Nanobody substitutions at a helical surface of CheX

How does a binder cover an oily patch without stranding the charges around it? This site on the chemotaxis protein CheX from Paenibacillaceae presents leucine, methionine and phenylalanine side chains among acidic residues, across helices and adjoining loops. Burying the nonpolar groups releases water favorably, whereas burying a carboxylate without a partner is costly.

The target sequence: MTDLVHPFFKATQEVFRLMLDLDIQKAAPEQVAELQNKALYVSIGIIGDLEGKIDYCFPESMTLEIVRILSGMEMSELDDFVTSAISEVVNIISGNAMTGLFENQVQCDIQTPHIQIAEANAEWGQSGNFLSLETSIGPLLVDIQLTNKAA

The starting nanobody: QVQLVETGGGLVQPGGSLRLSCTASGYTFGYTVSNWVRQAPGKGLEWLSGIFEGVPGPYYVDSVKGRFTISRDNAKNTLYLQMNSLQPDDTAVYFCARKIYNLPEGEAYEYWGQGTQVTVSS

Computed backbone of the complex, before any changes:
């Protein structure tokens, strides 16, 4: 049985610690079940031994703070640069998670992320492979929607 | 160790142009974020522009958009800042900075050049 949660938690933790100098911890879903404002939703397709997608939800304020940390520039809007920068963070996290899967003999590759800005949705994160994360700059939600490739 | 050396600063009249270069010596593996940063007299650091490895297009602070262009030449390990339509308030010491993240080794490095003076005056 492939552990789908740990590689993504590990990859997220490593990227946050190294690139953002931020710690993350797992949180119970009921602690981080609802977002208050706009969020940036990033969806990334996965192909290979597992197929499906990973959905990342970054609250607006967290998104702006991540980009401020990386760029040194204060951002006030979710513009094209902000969304592109977060898309690259997702690429890095997802790529490192693929490396973690490969260490367990699961070979996958990522596709180009798709980005959407939307109001928070209280029903988000209902899958069985859901990762709710706490950070000093806000919550991060990861919904892992992967299945084995059909024979 | 990586060392960064900026060149191309100097005195220029308003409306003029300069091209700054930042050449790196040495090498470190990892994901790279490269920036141009300036410090005007009596002021703090201002991040002007940068290139995130993997992000389409560079970013610019609003005050330099359309006037400044960041680029890089990987074969020469050199970062450039083309500065056009220079004005007196662009007078500053200009630094290049490079952050390198080696995720497999869990290592992060931050390098700065010594800076190059740009003076815009009649």
């Amino acid at each position: 049985m492939t552990d789908l949660v740990h590689p993504f938690f590990k990859a997220t933790q490593e990227v946050f610690r190294l690139m953002l100098d931020l710690d993350i911890q797992k949180a119970a879903p009921e602690q981080v079940a609802e977002l208050q404002n706009k969020a940036l939703y990033v969806s990334i397709g996965i192909i290979g031994d597992l197929e499906g997608k990973i959905d990342y939800c970054f609250p607006e304020s967290m998104t702006l703070e991540i980009v401020r940390i990386l760029s040194g520039m204060e951002m006030s809007e979710l513009d094209d640069f902000v969304t592109s920068a977060i898309s690259e963070v997702v690429n890095i996290i997802s790529g490192n998670a693929m490396t973690g899967l490969f260490e367990n003999q699961v070979q996958c590759d990522i596709q180009t992320p798709h980005i959407q800005i939307a109001e928070a949705n209280a029903e988000w994160g209902q899958s069985g492979n859901f990762l709710s994360l706490e950070t000093s700059i806000g919550p991060l939600l990861v919904d892992i929607q992967l299945t084995n490739k059909a024979a | 160790q990586v060392q960064l050396v900026e060149t191309g600063g100097g005195l220029v009249q308003p409306g003029g142009s300069l091209r700054l270069s930042c050449t790196a010596s040495g090498y470190t593996f990892g994901y790279t974020v490269s920036n141009w940063v300036r410090q005007a007299p009596g002021k703090g650091l201002e991040w002007l522009s940068g290139i995130f490895e993997g992000v389409p297009g560079p970013y610019y602070v609003d005050s330099v958009k359309g006037r400044f262009t960041i680029s890089r030449d990987n074969a020469k390990n050199t970062l450039y800042l083309q500065m056009n339509s220079l004005q007196p308030d662009d007078t500053a010491v200009y630094f290049c900075a490079r952050k390198i993240y080696n995720l497999p080794e869990g290592e992060a490095y931050e390098y700065w050049g010594q800076g190059t003076q740009v003076t815009v005056s009649s």

All structures and outcomes are computed, not measured, with variants ranked by how a structure prediction model scores their interfaces. Numbering runs sequentially along each chain rather than by an antibody scheme. Each trial alters the running best, initially the starting nanobody, and target residues are marked as belonging to CheX.

Trial 1. What does Gly54Lys + Glu107Trp, in CDR2 and CDR3, do to the starting design? Result: The modelled interaction gets much weaker. Originally Gly54 only grazes CheX Glu88, and Glu107 grazes CheX Leu18. Lysine near an acid and tryptophan near a leucine look complementary, but the variant has no reliable placement on the target. Added bulk or lost glycine flexibility could be responsible.

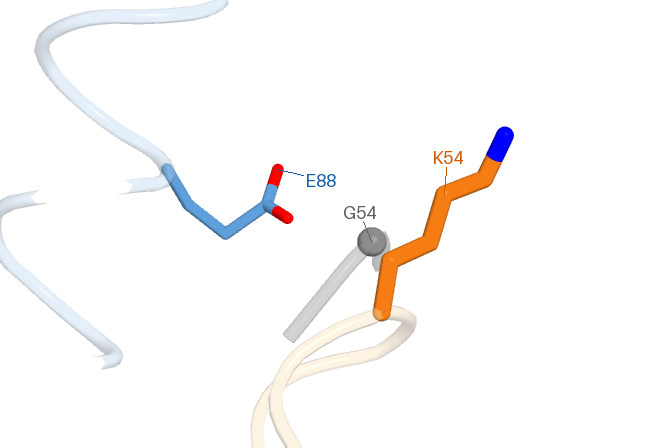
Gly54Lys beside CheX Glu88, with the old side chain gray, the new one orange and target residues blue. In every panel, a dashed line is a polar contact in that particular model; the text goes by what most predictions agree on, which may be fewer bonds.

Trial 2. How does Phe52Ile + Glu107Thr compare? Result: It is a far better predicted binder and becomes the running best. In CDR2, Phe52 lies against CheX Leu70, Ser71 and Phe81, whereas Ile52 keeps only the last. Thr107 brushes CheX Leu18 just as glutamate does. A smaller residue may seat CDR2 more comfortably, or shedding a negative charge may suit this acidic site; the pair does not separate these explanations.

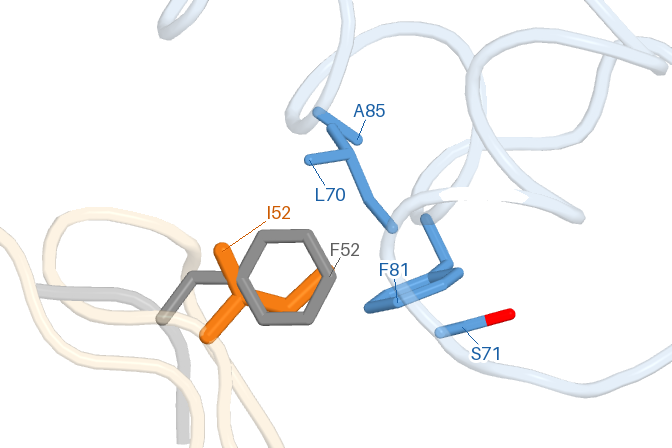
Phe52Ile with CheX Leu70, Ser71, Phe81 and Ala85.

Trial 3. What follows from Ile52Leu + Val55Ala, both in CDR2? Result: The pair is computed to be strongly unfavorable. In the running best, Ile52 meets CheX Phe81 and Val55 covers CheX Phe81, Ser84, Ala85 and Glu88. Moving one branch and trimming the other side chain may loosen that fit, although the variant's position is too uncertain to tell.

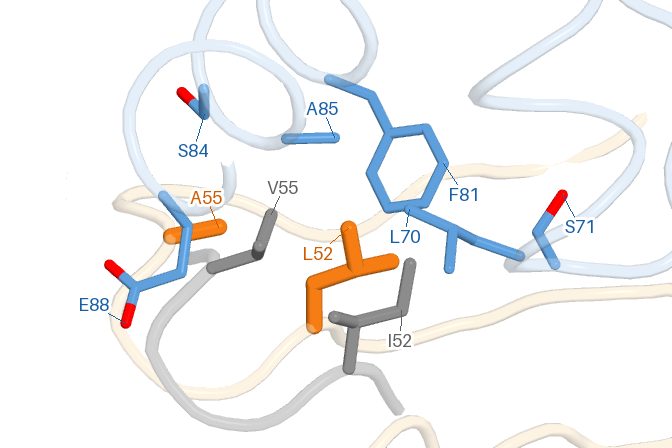
Ile52Leu + Val55Ala near CheX Phe81, Ser84, Ala85 and Glu88.

Trial 4. How does CDR3 respond to Asn102Ser + Ala108Val? Result: The variant is far inferior by the score. Beforehand, Ala108 rests on CheX Leu18 and Asn102 just reaches it. Afterward, no dependable complex emerges. Branched valine might crowd this spot, or asparagine might help shape the loop.

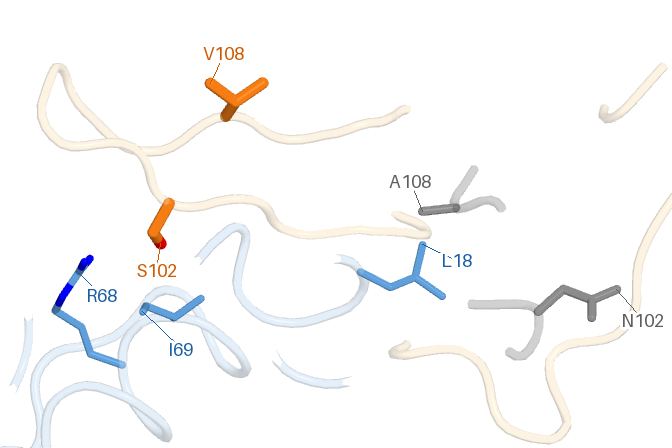
Asn102Ser + Ala108Val overlaid on the earlier pose, with CheX Leu18, Arg68 and Ile69.

Trial 5. What is the effect of Tyr59Phe in CDR2? Result: Predicted binding becomes much weaker. Tyr59 contacts CheX Ser71, Met73 and Phe81 and hydrogen bonds to that serine's backbone. Phenylalanine lacks only the hydroxyl, yet the binder can no longer be placed with confidence. This suggests that a polar group on the ring matters in this setting.

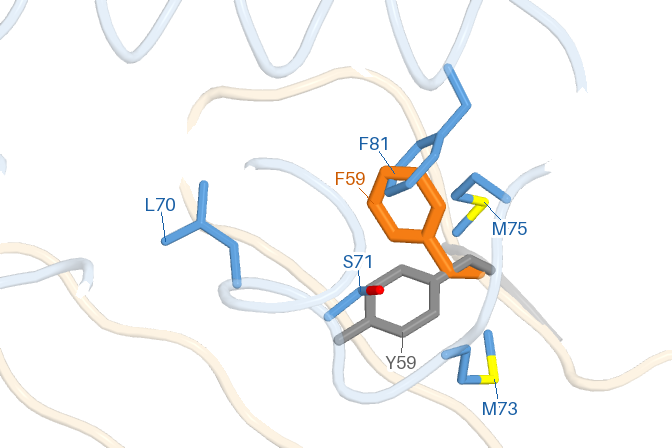
Tyr59Phe overlaid on the earlier pose, near CheX Ser71, Met73 and Phe81.

Trial 6. Where does Ile52Thr + Tyr101Arg rank? Result: It is a much poorer predicted binder. Ile52 had nonpolar contact with CheX Phe81, as did CDR3's Tyr101 with CheX Leu18 and Met19. Both replacements are more polar and plausibly suit these greasy partners less, but there is no trustworthy arrangement in which to check.

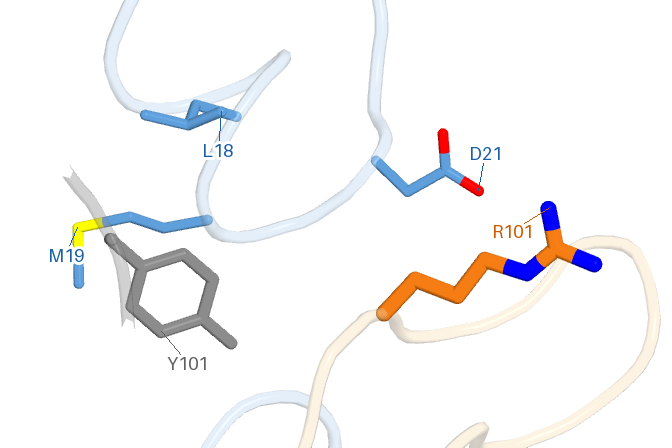
Tyr101Arg overlaid on the earlier pose, with CheX Leu18, Met19 and Asp21.

Trial 7. What does one extra carbon do in Val55Ile? Result: The modelled interaction gets far weaker. Isoleucine keeps valine's partners, CheX Phe81, Ser84, Ala85 and Glu88, and Ile52 even gains contact with CheX Ser71. The contacts do not explain the loss, though a tight size limit against the helix could.

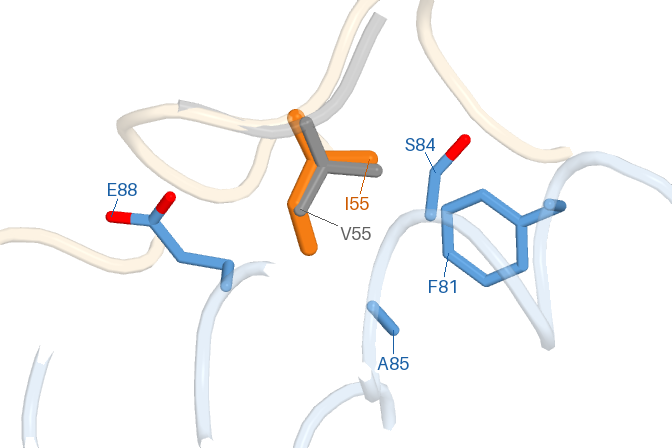
Val55Ile with CheX Phe81, Ser84, Ala85 and Glu88.

Trial 8. How does Ala108Lys fare in CDR3? Result: It is computed to be favorable and joins the running best. Alanine leans on CheX Leu18, while lysine reaches CheX Asp21 to form a salt bridge, the likely source of the gain. Unlike the valine of trial 4, lysine is unbranched and flexible, which may let it extend without crowding.

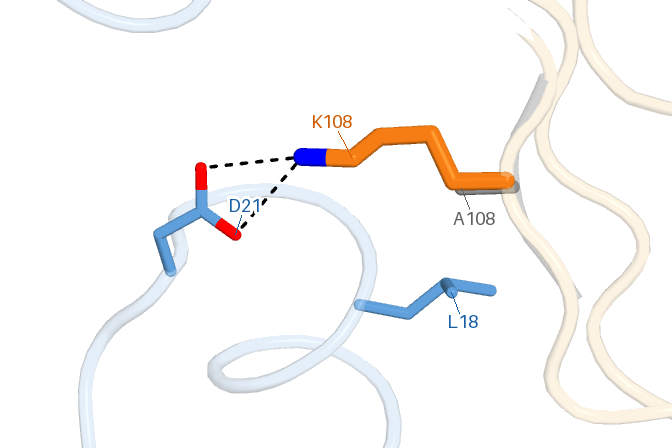
Ala108Lys with CheX Leu18 and Asp21.

Trial 9. What happens with Glu53His + Leu103Ala? Result: By the score, this variant is greatly inferior. Glu53 in CDR2 only skims CheX Glu88, but Leu103 in CDR3 nestles against CheX Val15 and Leu18. The variant finds no convincing placement. Losing leucine's nonpolar reach is a plausible cause, though the histidine may contribute.

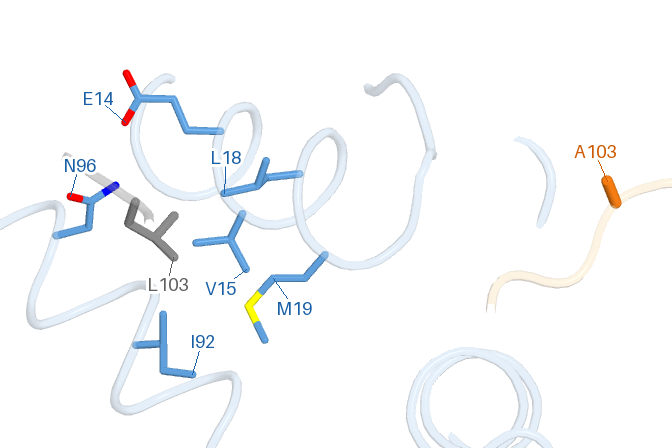
Leu103Ala overlaid on the earlier pose, near CheX Val15, Leu18 and Met19.

Trial 10. What does Gly57Val + Tyr59His do in CDR2? Result: The modelled interaction gets stronger, and both substitutions are carried forward. Gly57 scarcely reaches CheX Phe81, whereas valine packs against it and CheX Asp80. His59 gives up tyrosine's contact and hydrogen bond with CheX Ser71, keeps CheX Met73 and Phe81, and adds CheX Met75. That bond is therefore dispensable here, despite trial 5. Valine's packing may compensate, or the smaller polar ring may fit in its own way.

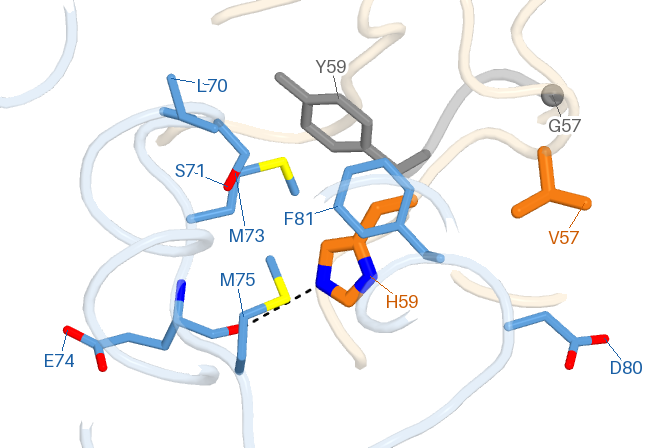
Gly57Val + Tyr59His near CheX Ser71, Met73, Met75, Asp80 and Phe81.

Trial 11. How does Ile52Phe + Val57Pro compare? Result: The combination is computed to be highly unfavorable. Phe52 retains CheX Phe81 and adds CheX Leu70, Ser71 and Ala85. Pro57 keeps CheX Asp80 but trades CheX Phe81 for Ser84, while Val55 loses CheX Phe81 and Ala85. The large ring or the rigid proline may displace the loop, so one residue's extra contacts could come at its neighbors' expense.

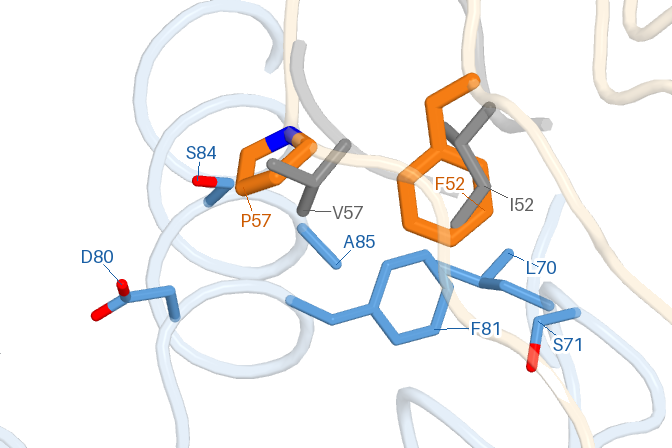
Ile52Phe + Val57Pro with CheX Leu70, Ser71, Asp80, Phe81, Ser84 and Ala85.

Trial 12. What comes of Ile52Lys + Leu103Met? Result: A much poorer predicted binder emerges, with no well-defined position on the target. Lysine brings charge to where isoleucine meets CheX Phe81, and flexible methionine replaces the leucine against CheX Val15 and Leu18. Burying a charge seems the likelier penalty, but neither substitution is tested alone.

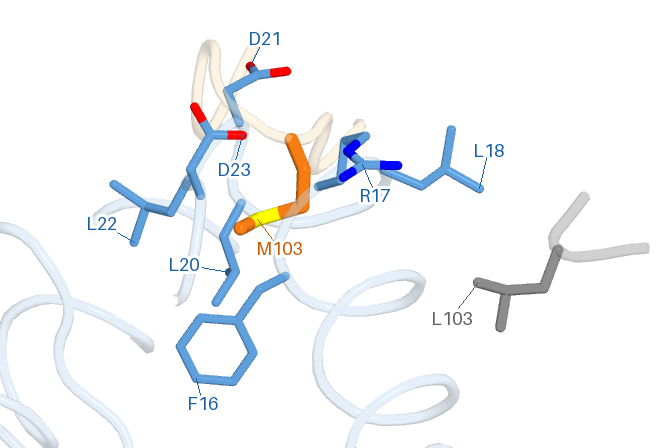
Leu103Met overlaid on the earlier pose, near CheX Arg17, Leu18 and Asp21.

Trial 13. How does Tyr31Met + Val55Tyr affect the interface? Result: The modelled interaction weakens sharply. In CDR1, Met31 keeps tyrosine's contact with CheX Ile92 and adds CheX Met19 and Glu88. Tyr55 stays on CheX Ser84 and hydrogen bonds to CheX Glu88 and Asn91, but leaves CheX Phe81 and Ala85. Elsewhere, Ile52 gains CheX Ala85, Leu103 gains CheX Met19, and Tyr101 exchanges CheX Leu18 for Leu70. Such scattered changes suggest a shifted binder, at a cost the new bonds do not repay.

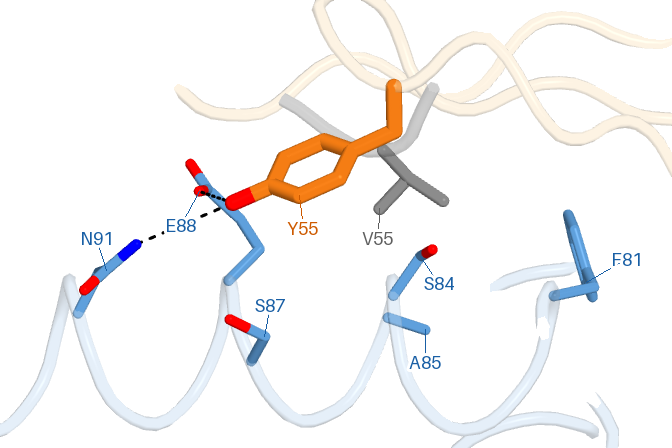
Val55Tyr near CheX Phe81, Ser84, Ala85, Glu88 and Asn91.

Trial 14. What does Val33Leu do in CDR1? Result: It is inferior by the score. Valine lightly touches CheX Leu70 and Ser71, while the longer leucine settles against the former. The added contact does not account for the decline; perhaps the extra volume hinders close approach elsewhere.

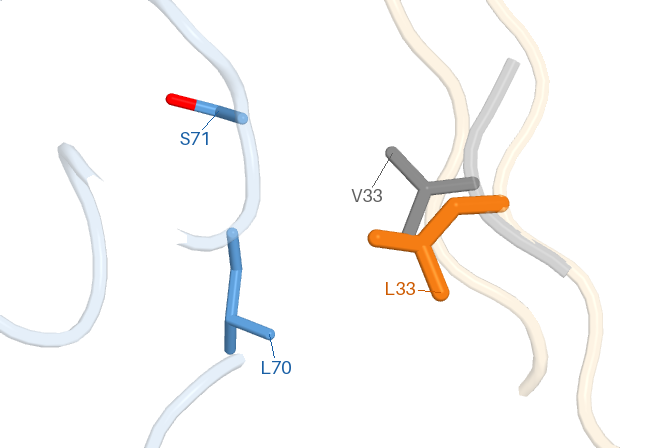
Val33Leu with CheX Leu70 and Ser71.

Trial 15. Where does Tyr101Val + Thr107Phe stand? Result: It is a far poorer predicted binder. Val101 still meets CheX Leu18 and Met19, and Leu103 gains the latter. Phe107 has no persistent partner in place of threonine's glancing contact with CheX Leu18. Valine may cover less surface than tyrosine, and the phenyl ring may be left exposed.

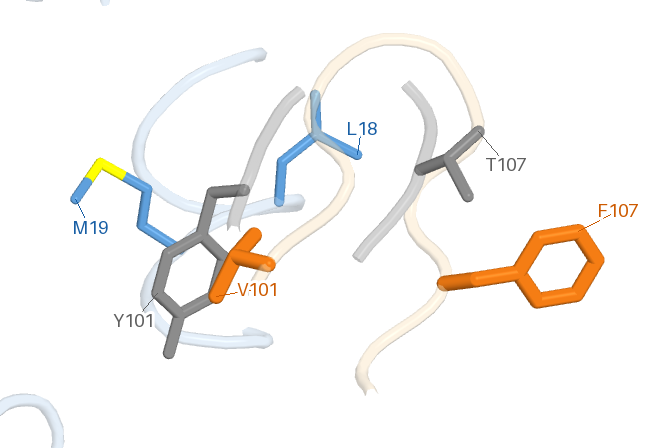
Tyr101Val + Thr107Phe with CheX Leu18 and Met19.

Trial 16. What is the outcome of Ile52Arg + Asn102Asp? Result: The pair is computed to be very unfavorable, and the binder's placement becomes uncertain. Arginine replaces a nonpolar partner of CheX Phe81, while aspartate adds negative charge where asparagine brushes CheX Leu18. Either charge could be costly to strip of water.

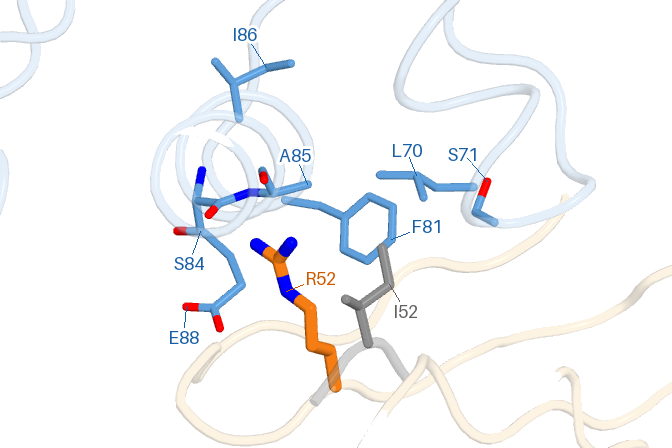
Ile52Arg overlaid on the earlier pose, near CheX Leu70, Ser71, Phe81 and Glu88.

The best design overall is that of trial 10, a far better predicted binder than the start. It carries Phe52Ile + Gly57Val + Tyr59His + Glu107Thr + Ala108Lys, and its interface is predicted with confidence.

Its sequence: QVQLVETGGGLVQPGGSLRLSCTASGYTFGYTVSNWVRQAPGKGLEWLSGIIEGVPVPHYVDSVKGRFTISRDNAKNTLYLQMNSLQPDDTAVYFCARKIYNLPEGTKYEYWGQGTQVTVSS

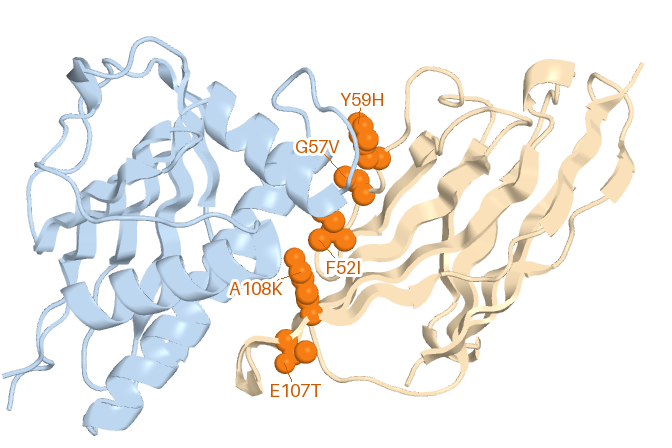
The whole final complex, with CheX pale blue, the binder pale orange and side chains that differ from the start as orange spheres.

What does CheX want from a binder? The predictions favor closely fitted cover for two nonpolar patches. Around CheX Phe81, they favor compact, branched Ile52, Val55 and Val57, with a polar ring at binder position 59. Over CheX Val15, Leu18 and Met19, they favor the broad ring of Tyr101 and aliphatic Leu103, with Lys108 touching CheX Leu18 and pairing with CheX Asp21. The final model also places Tyr31 on CheX Ile92 and shows Asn35, which is never varied, hydrogen bonding to the backbone of CheX Ser71.

Single substitutions argue against enlarging the binder's Val55 or Val33, or simply removing the hydroxyl from Tyr59. Paired substitutions argue, less directly, against charge or aromatic bulk at binder position 52, shrinking positions 55, 101 or 103, and large rings in place of Thr107. The predictions favor side chains sized to their place, and additional contacts alone are a poor guide.